# An antibody Fv against ribosomal protein uS8

We start with an antibody Fv whose heavy chain (HC) and light chain (LC) sit together on one face of small ribosomal subunit protein uS8, from the Patescibacteria group.

Our target: MTDPISDMIIRIKNAAMAGNDVVSMPQSKIKVAIADKLKQRGVVSDIASRGKNVGKTLELTLARDEKGTYKFIDVRRVSKPGCRVYFSAHDIRPIMGGTGTLLISTPKGILFGHEARQEGVGGEPLFEIW

Our starting design: VH: QVQLVESGGGLVKPGGSLRLSCVSSGFNLLTSGMSWVRQAPGGGLEWVANIPNFSDDGYYVDSVKGRFTSSRDNTKNSLFLQLNSLRAEDTGIYYCTRRYLTEENWGQGTLVTVSS VL: DVVLTQSPLSLPVILGQPASISCRSSQSLLNSDGVTLLNWFQQRPGQSPRRLIYKVSNRDSGVPERFSGSGSGTDFTLEISRVEAEDVGIYYCMQERGYSYTFGQGTKVEIK

Modelled complex:
Amino acid sequence: MTDPISDMIIRIKNAAMAGNDVVSMPQSKIKVAIADKLKQRGVVSDIASRGKNVGKTLELTLARDEKGTYKFIDVRRVSKPGCRVYFSAHDIRPIMGGTGTLLISTPKGILFGHEARQEGVGGEPLFEIW
Amino acid sequence: QVQLVESGGGLVKPGGSLRLSCVSSGFNLLTSGMSWVRQAPGGGLEWVANIPNFSDDGYYVDSVKGRFTSSRDNTKNSLFLQLNSLRAEDTGIYYCTRRYLTEENWGQGTLVTVSS
Amino acid sequence: DVVLTQSPLSLPVILGQPASISCRSSQSLLNSDGVTLLNWFQQRPGQSPRRLIYKVSNRDSGVPERFSGSGSGTDFTLEISRVEAEDVGIYYCMQERGYSYTFGQGTKVEIK
């Protein structure tokens, strides 16, 4: 696996396109950390770990609104292995008129774009979701 | 509650090596900004290393580049600092620090003494 | 590189009176987004440093209101409106620039 973040966001996109609320993937600490951020943002409603301690499966339940619509439209990877990108706090712009969000790795942790901008810190933009 | 506990300090001769550990709990190590700060005898503070969330490549103060390497081990909830080619000026208390958004936490420190 | 210079380096204080510590930067600390990442730390005897103030003037949680920070550009001040016995220790300013940080030399505060 050369880009576990891309693997995770592709699985989430494909599940939503297929109407599957539960997304399964091999568990890793990186994926759990991102899942926690997605739950904080309201994209994911539940996070579960299944199986034995070795080779656990991570299951995410995608959140829906009152009309049954998923809480996001699309996800785009930004900085990748082989094409790394750095954003200053100034480079962080509203996504889709402010309805989307950026996840960015900074000296103050993995933050949402608006948090990083408010704190005046830049970093490596991971992905955008809207 | 956030906890950071450093260990691995000790007395070492110039040119020697030590490996410092910082065991963490009460937060997600992968999502937090992690760093090392040292305090010289007499009180001066110096930021030594900053470790990005998803990389083993760190940022280091010029005086330690090429000699110190920091890393994360998420399976052990631990941060490490490998101290090589130690010099007398490396003597001090080494702190592990955590930052997340506006939060900041420090461990108790571990003493490194470099002396013949 | 940014150099932070604190004055005074030693500050004898009288209980109940105000005290003030200056921090000067060799370069402006105002970033392109209008944010200044200048912090103040307190280290009581035998303890690890504790952040008091971040982004010039924001008090950390649990920091008494008698501590305040101010300043802009290259000149910054930490004020203690009424010094208490527990305020003895060493105070440091610190600046952040990306993944690289700089501390001032420290100011030792002690009761006269």

Numbering runs sequentially along each chain. Binder residues carry HC or LC, and unprefixed residues belong to the target. All structures and binding effects here are computed, not measured.

In the middle, HC T31 and HC L101 form backbone hydrogen bonds with I110 and K108. On one side, HC F54 rests against I30, I110 and L126. On the other, LC K55 and LC E96 form salt bridges with E119 and K108. This design is the current lead.

1. We begin with HC N28W, HC T31N and LC L37R. The asparagine grazes A33 and D36, the threonine contacts A33 and I110, and the leucine brushes K108 and E119 through V121. Should these mutations be made, predicted recognition deteriorates sharply. No reliable pose emerges, so we cannot trace the cause.

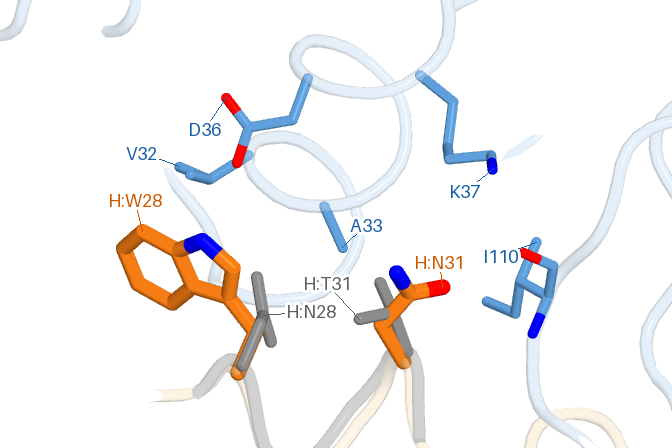
HC T31N and HC N28W are overlaid on the earlier pose near D36, K37 and I110, with old side chains gray, new ones orange and target residues blue. Here and below, any dashes link polar atoms that lie close in one sampled model; the text goes by what most predictions agree on, which may be fewer bonds.

2. Next come HC N28L, HC L30W and LC N31L. HC N28 lies near D36, HC L30 leans on K29, and LC N31 hydrogen-bonds to the G120 backbone. Summary for this trio: a large predicted setback. The binder's placement becomes uncertain. Leucine cannot make that side-chain hydrogen bond, which may contribute.

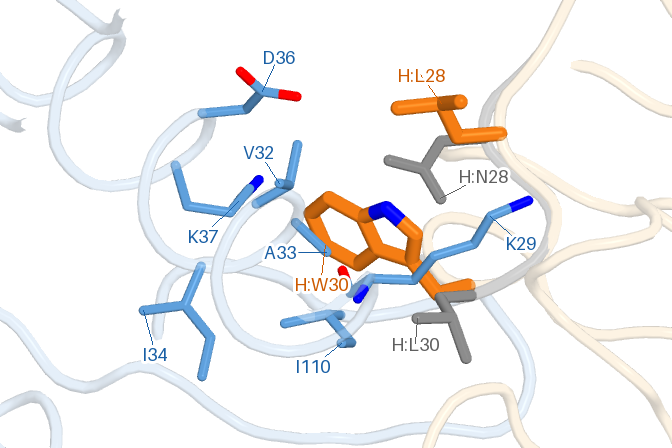
HC L30W and HC N28L are overlaid on the earlier pose near K29, A33 and D36.

3. Now take HC L30Q, HC T102Y and LC Y99T. The leucine contacts K29, the threonine skims E119, and the tyrosine covers T106 and P107. It seems that this set, placed in the current lead, is highly unfavorable to modelled binding. We get no dependable pose, so lost nonpolar packing is only a guess.

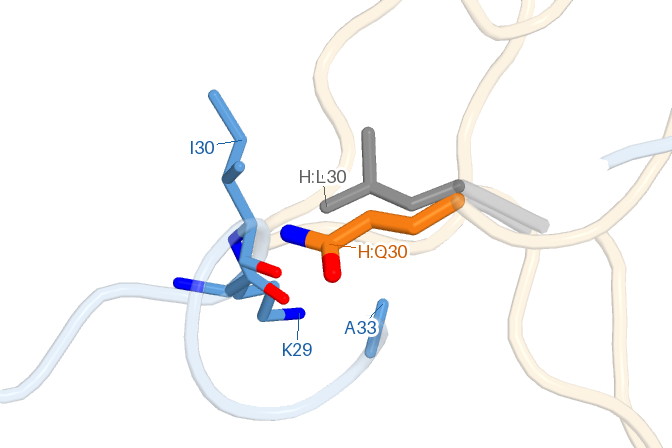
HC L30Q is overlaid on the earlier pose beside K29, I30 and A33.

4. HC P52V changes a CDR-H2 proline with no steady target contact. So, the variant versus the current lead: the variant is predicted to bind tighter, and we keep it. Valine makes no steady contact either, but HC N53 gains a hydrogen bond to the T106 backbone, and HC F54 reaches A33 and I34. Removing the proline's constraint probably lets its neighbors settle.

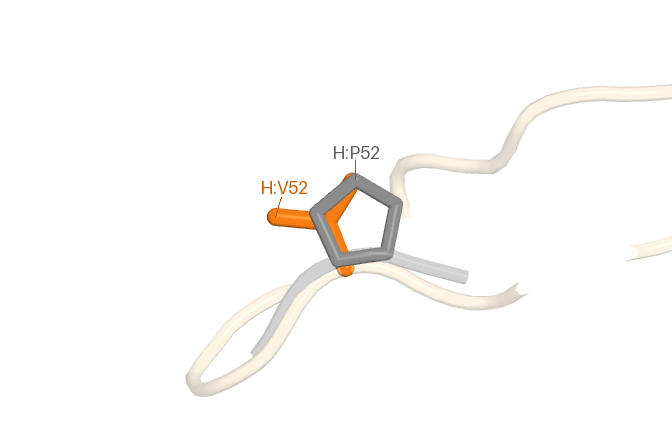
HC P52V is shown, with no target residue close enough to draw.

5. This trial combines HC G33L, HC F54M and HC R99F. The glycine and arginine lightly touch P107 through G109, while the phenylalanine occupies the hydrophobic patch around I30. With these mutations, expected recognition falls steeply. No trustworthy pose remains, and we cannot separate the three effects.

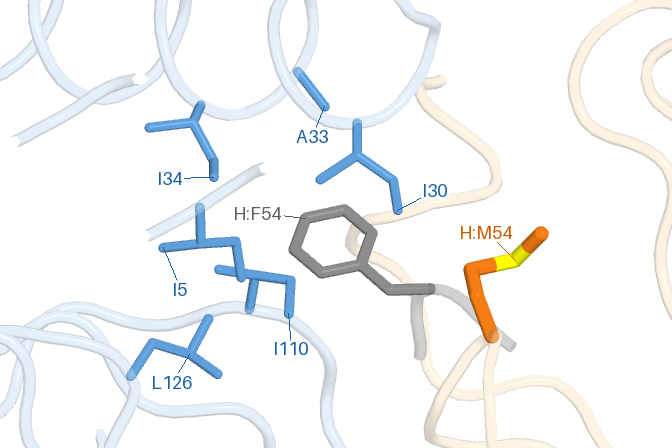
HC F54M is overlaid on the earlier pose among I30, I34, I110 and L126.

6. HC G33F alone replaces that glycine beside P107 through G109. In summary: a major computed setback. The complex has no well-defined arrangement, and the likely reason is too little room for a ring against this target loop.

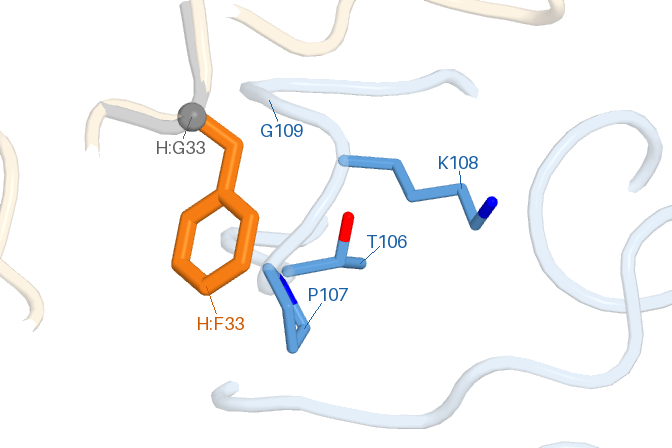
HC G33F is overlaid on the earlier pose beside T106 through G109.

7. In CDR-H3, HC L101D replaces the leucine that bonds to the K108 backbone and lies against L111, E115 and E119. This mutation appears strongly unfavorable to predicted binding. There is no reliable pose to inspect, but aspartate plausibly sacrifices packing while bringing negative charge up to two glutamates.

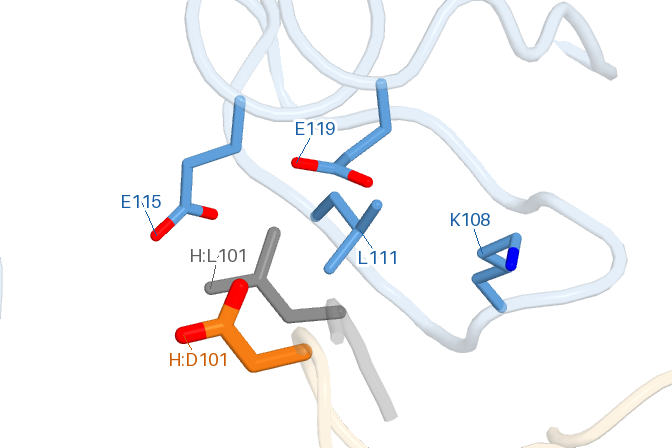
HC L101D is overlaid on the earlier pose near K108, L111, E115 and E119.

8. Consider HC Y100D, LC D33L and LC G98I. The tyrosine hydrogen-bonds to K37 and the I110 backbone and contacts L111. The aspartate meets A89 and H90, and the glycine grazes P107. Against the current lead, this variant is expected to bind far more weakly. Its placement is unresolved; losing the tyrosine's contacts is one possible cause.

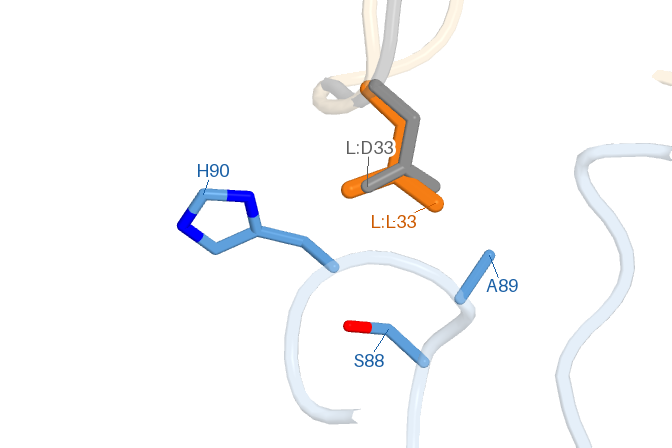
LC D33L is overlaid on the earlier pose near S88, A89 and H90.

9. We turn to HC N53D, HC L101I and HC T102I. The asparagine hydrogen-bonds to S105 and the T106 backbone, the leucine rests on L111, E115 and E119, and the threonine skims E119. Make these mutations, and modelled recognition deteriorates greatly. Both isoleucines preserve the earlier contacts, but HC D53 loses steady contact and HC F54 leaves A33. That casts suspicion on the aspartate, though no trial isolates it.

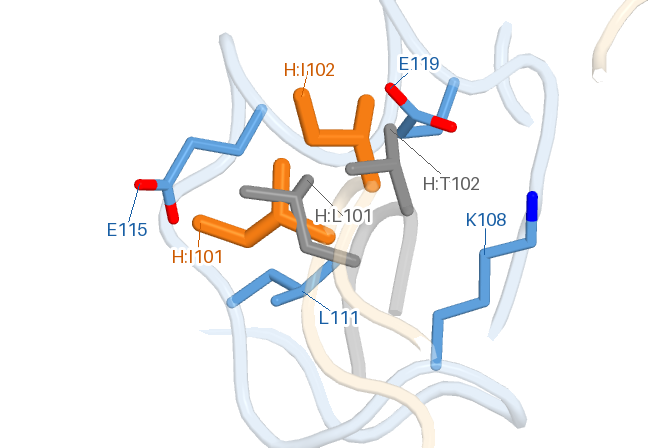
HC L101I and HC T102I appear with K108, L111, E115 and E119.

10. Here we have HC E104A, LC V35Y and LC L37N. The glutamate has no steady target partner, the valine sits on G120, and the leucine brushes E119 through V121. Summary for this set: a severe predicted setback. No convincing pose is found. Tyrosine may crowd the G120 loop, but the other mutations could matter too.

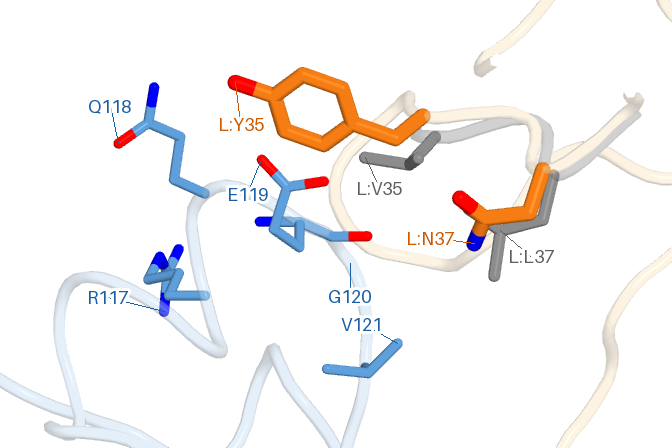
LC L37N and LC V35Y are overlaid on the earlier pose along R117 through V121.

11. HC G33L returns, with LC S32G and LC Y99M. The glycine borders P107 through G109, the serine grazes H90, and the tyrosine contacts P107. The combination seems unfavorable to computed binding. The pose shifts: HC L33 meets K108 and E119, LC M99 meets P107 and K108, and LC G32 has no steady partner. HC T31 loses its backbone bond to I110, perhaps because the leucine's bulk displaces the binder.

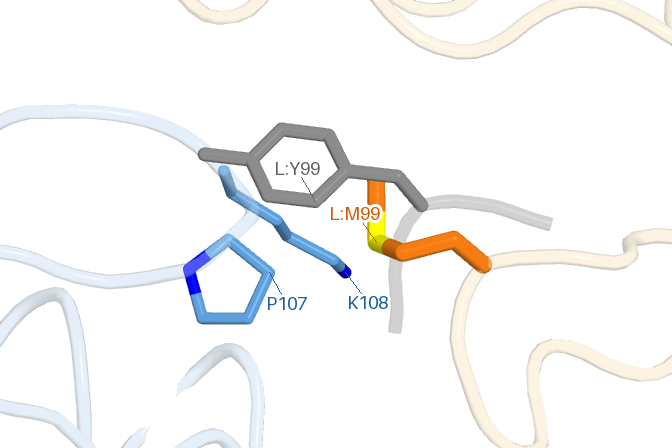
LC Y99M appears near P107 and K108, with the old binder overlaid on the new pose.

12. Now we try HC T31I, HC R99Q and LC D33A. The threonine holds I110, the arginine skims P107 through G109, and the aspartate contacts A89 and hydrogen-bonds to H90. So, versus the current lead: tighter predicted binding, and all three carry forward. The HC replacements keep those contacts, LC A33 retains only A89, and LC V35 gains E119. These contacts do not clearly explain the gain, though removing a positive charge near K108 may help.

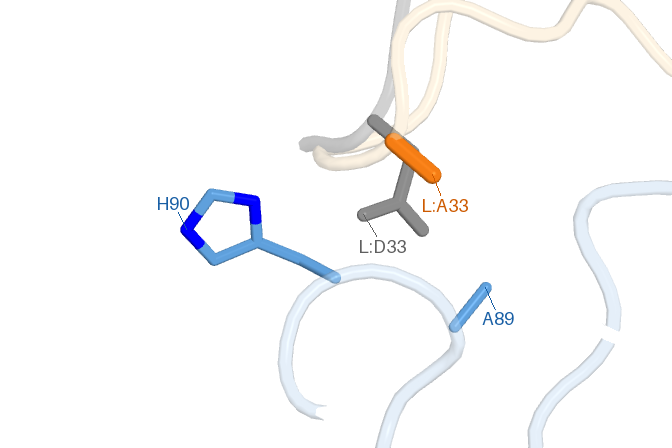
LC D33A appears beside A89 and H90.

13. Take HC F54H, LC V35L and LC Y99R. The phenylalanine contacts I5, I30, I34 and I110, the valine E119 and G120, and the tyrosine T106 and P107. Should we make these mutations, predicted recognition worsens sharply. Histidine keeps I30 and hydrogen-bonds to S105 and E124, leucine only grazes its loop, and arginine moves to Y86. The new polar bonds may not repay the lost packing.

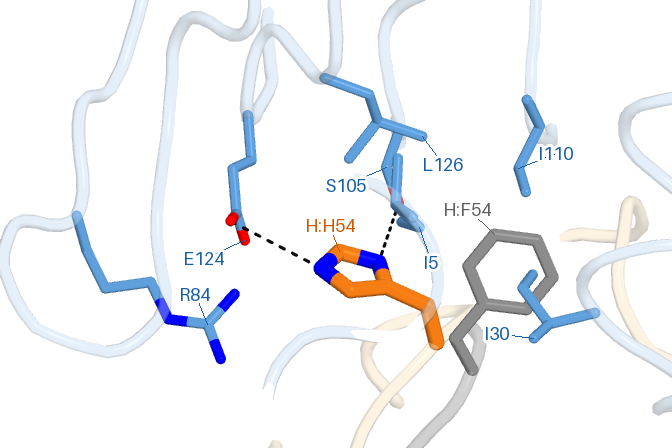
HC F54H appears among I5, I30, S105, I110, E124 and L126.

14. HC G33A adds just a methyl group where glycine skirts P107 through G109. Summary for this mutation: a predicted setback. Alanine presses against P107 and K108, so added contact need not help. Together with the leucine and phenylalanine variants, this suggests that the site needs glycine's small size or backbone freedom.

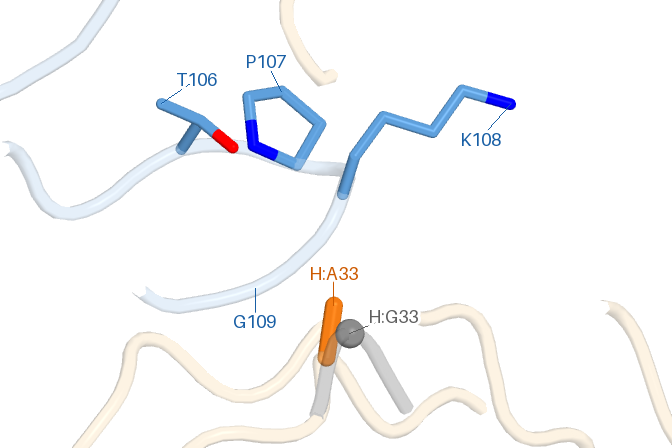
HC G33A appears beside T106 through G109.

15. Consider HC F54P, HC S55D and LC V35I. The phenylalanine occupies the isoleucine patch around I30, the serine has no steady contact, and the valine meets E119 and G120. Placed in the current lead, this set seems favorable to modelled binding, and we keep it. Proline retains I30, isoleucine retains G120, and aspartate has no steady partner. HC N28 gains a hydrogen bond to D36 and HC L30 gains V32 and A33, while losses include the bond from HC N53 to S105. Closer seating of CDR-H1 on the target helix may explain the gain, but no single mutation can take credit.

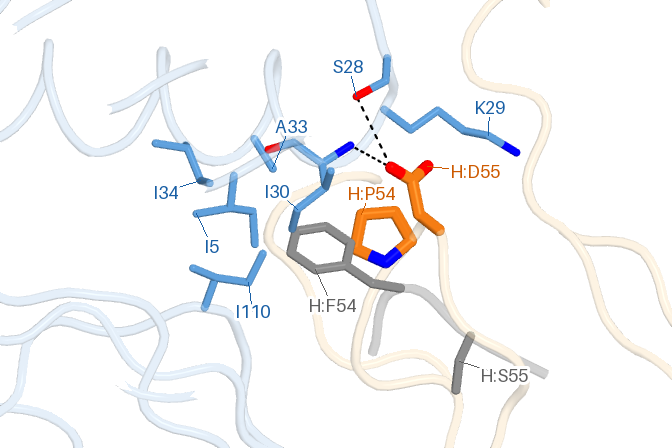
HC F54P and HC S55D appear near K29, I30, A33, I34 and I110.

That variant is our best overall, predicted to be far better than the start. It carries HC T31I, HC P52V, HC F54P, HC S55D, HC R99Q, LC D33A and LC V35I.

Its sequence: VH: QVQLVESGGGLVKPGGSLRLSCVSSGFNLLISGMSWVRQAPGGGLEWVANIVNPDDDGYYVDSVKGRFTSSRDNTKNSLFLQLNSLRAEDTGIYYCTRQYLTEENWGQGTLVTVSS VL: DVVLTQSPLSLPVILGQPASISCRSSQSLLNSAGITLLNWFQQRPGQSPRRLIYKVSNRDSGVPERFSGSGSGTDFTLEISRVEAEDVGIYYCMQERGYSYTFGQGTKVEIK

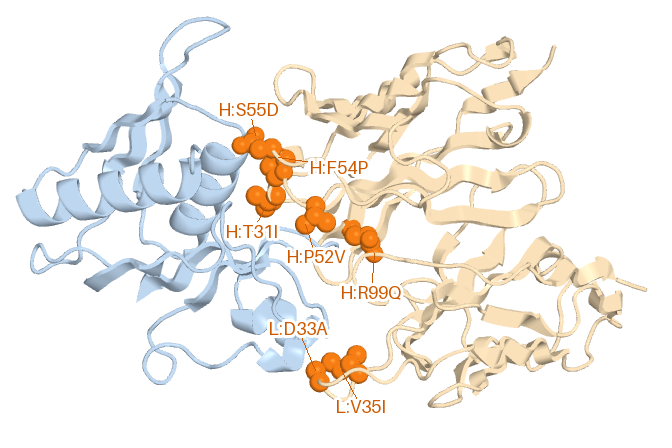
The whole final complex shows the target in pale blue, the binder in pale orange and the changed side chains as orange spheres.

So what does this target want? The predictions favor backbone hydrogen bonds from HC 31 to I110 and from HC 101 to K108, with aliphatic side chains at both positions. Around that core, the best design keeps HC Y100 against K37 and L111, LC Y99 on P107, and the complementary charges of LC K55 and LC E96 opposite E119 and K108.

Along the target helix, they favor hydrogen-bonding asparagine at HC 28, leucine at HC 30 and a nonpolar residue at HC 54 facing I30, supported by valine at HC 52. At G120, they favor asparagine at LC 31 and valine or isoleucine at LC 35. Many of these preferences rest on combined mutations and remain tentative.

The clearest predicted warnings come from single mutations: avoid enlarging HC G33 beside P107 and K108, and avoid negative charge at HC 101, where the target presents E115 and E119.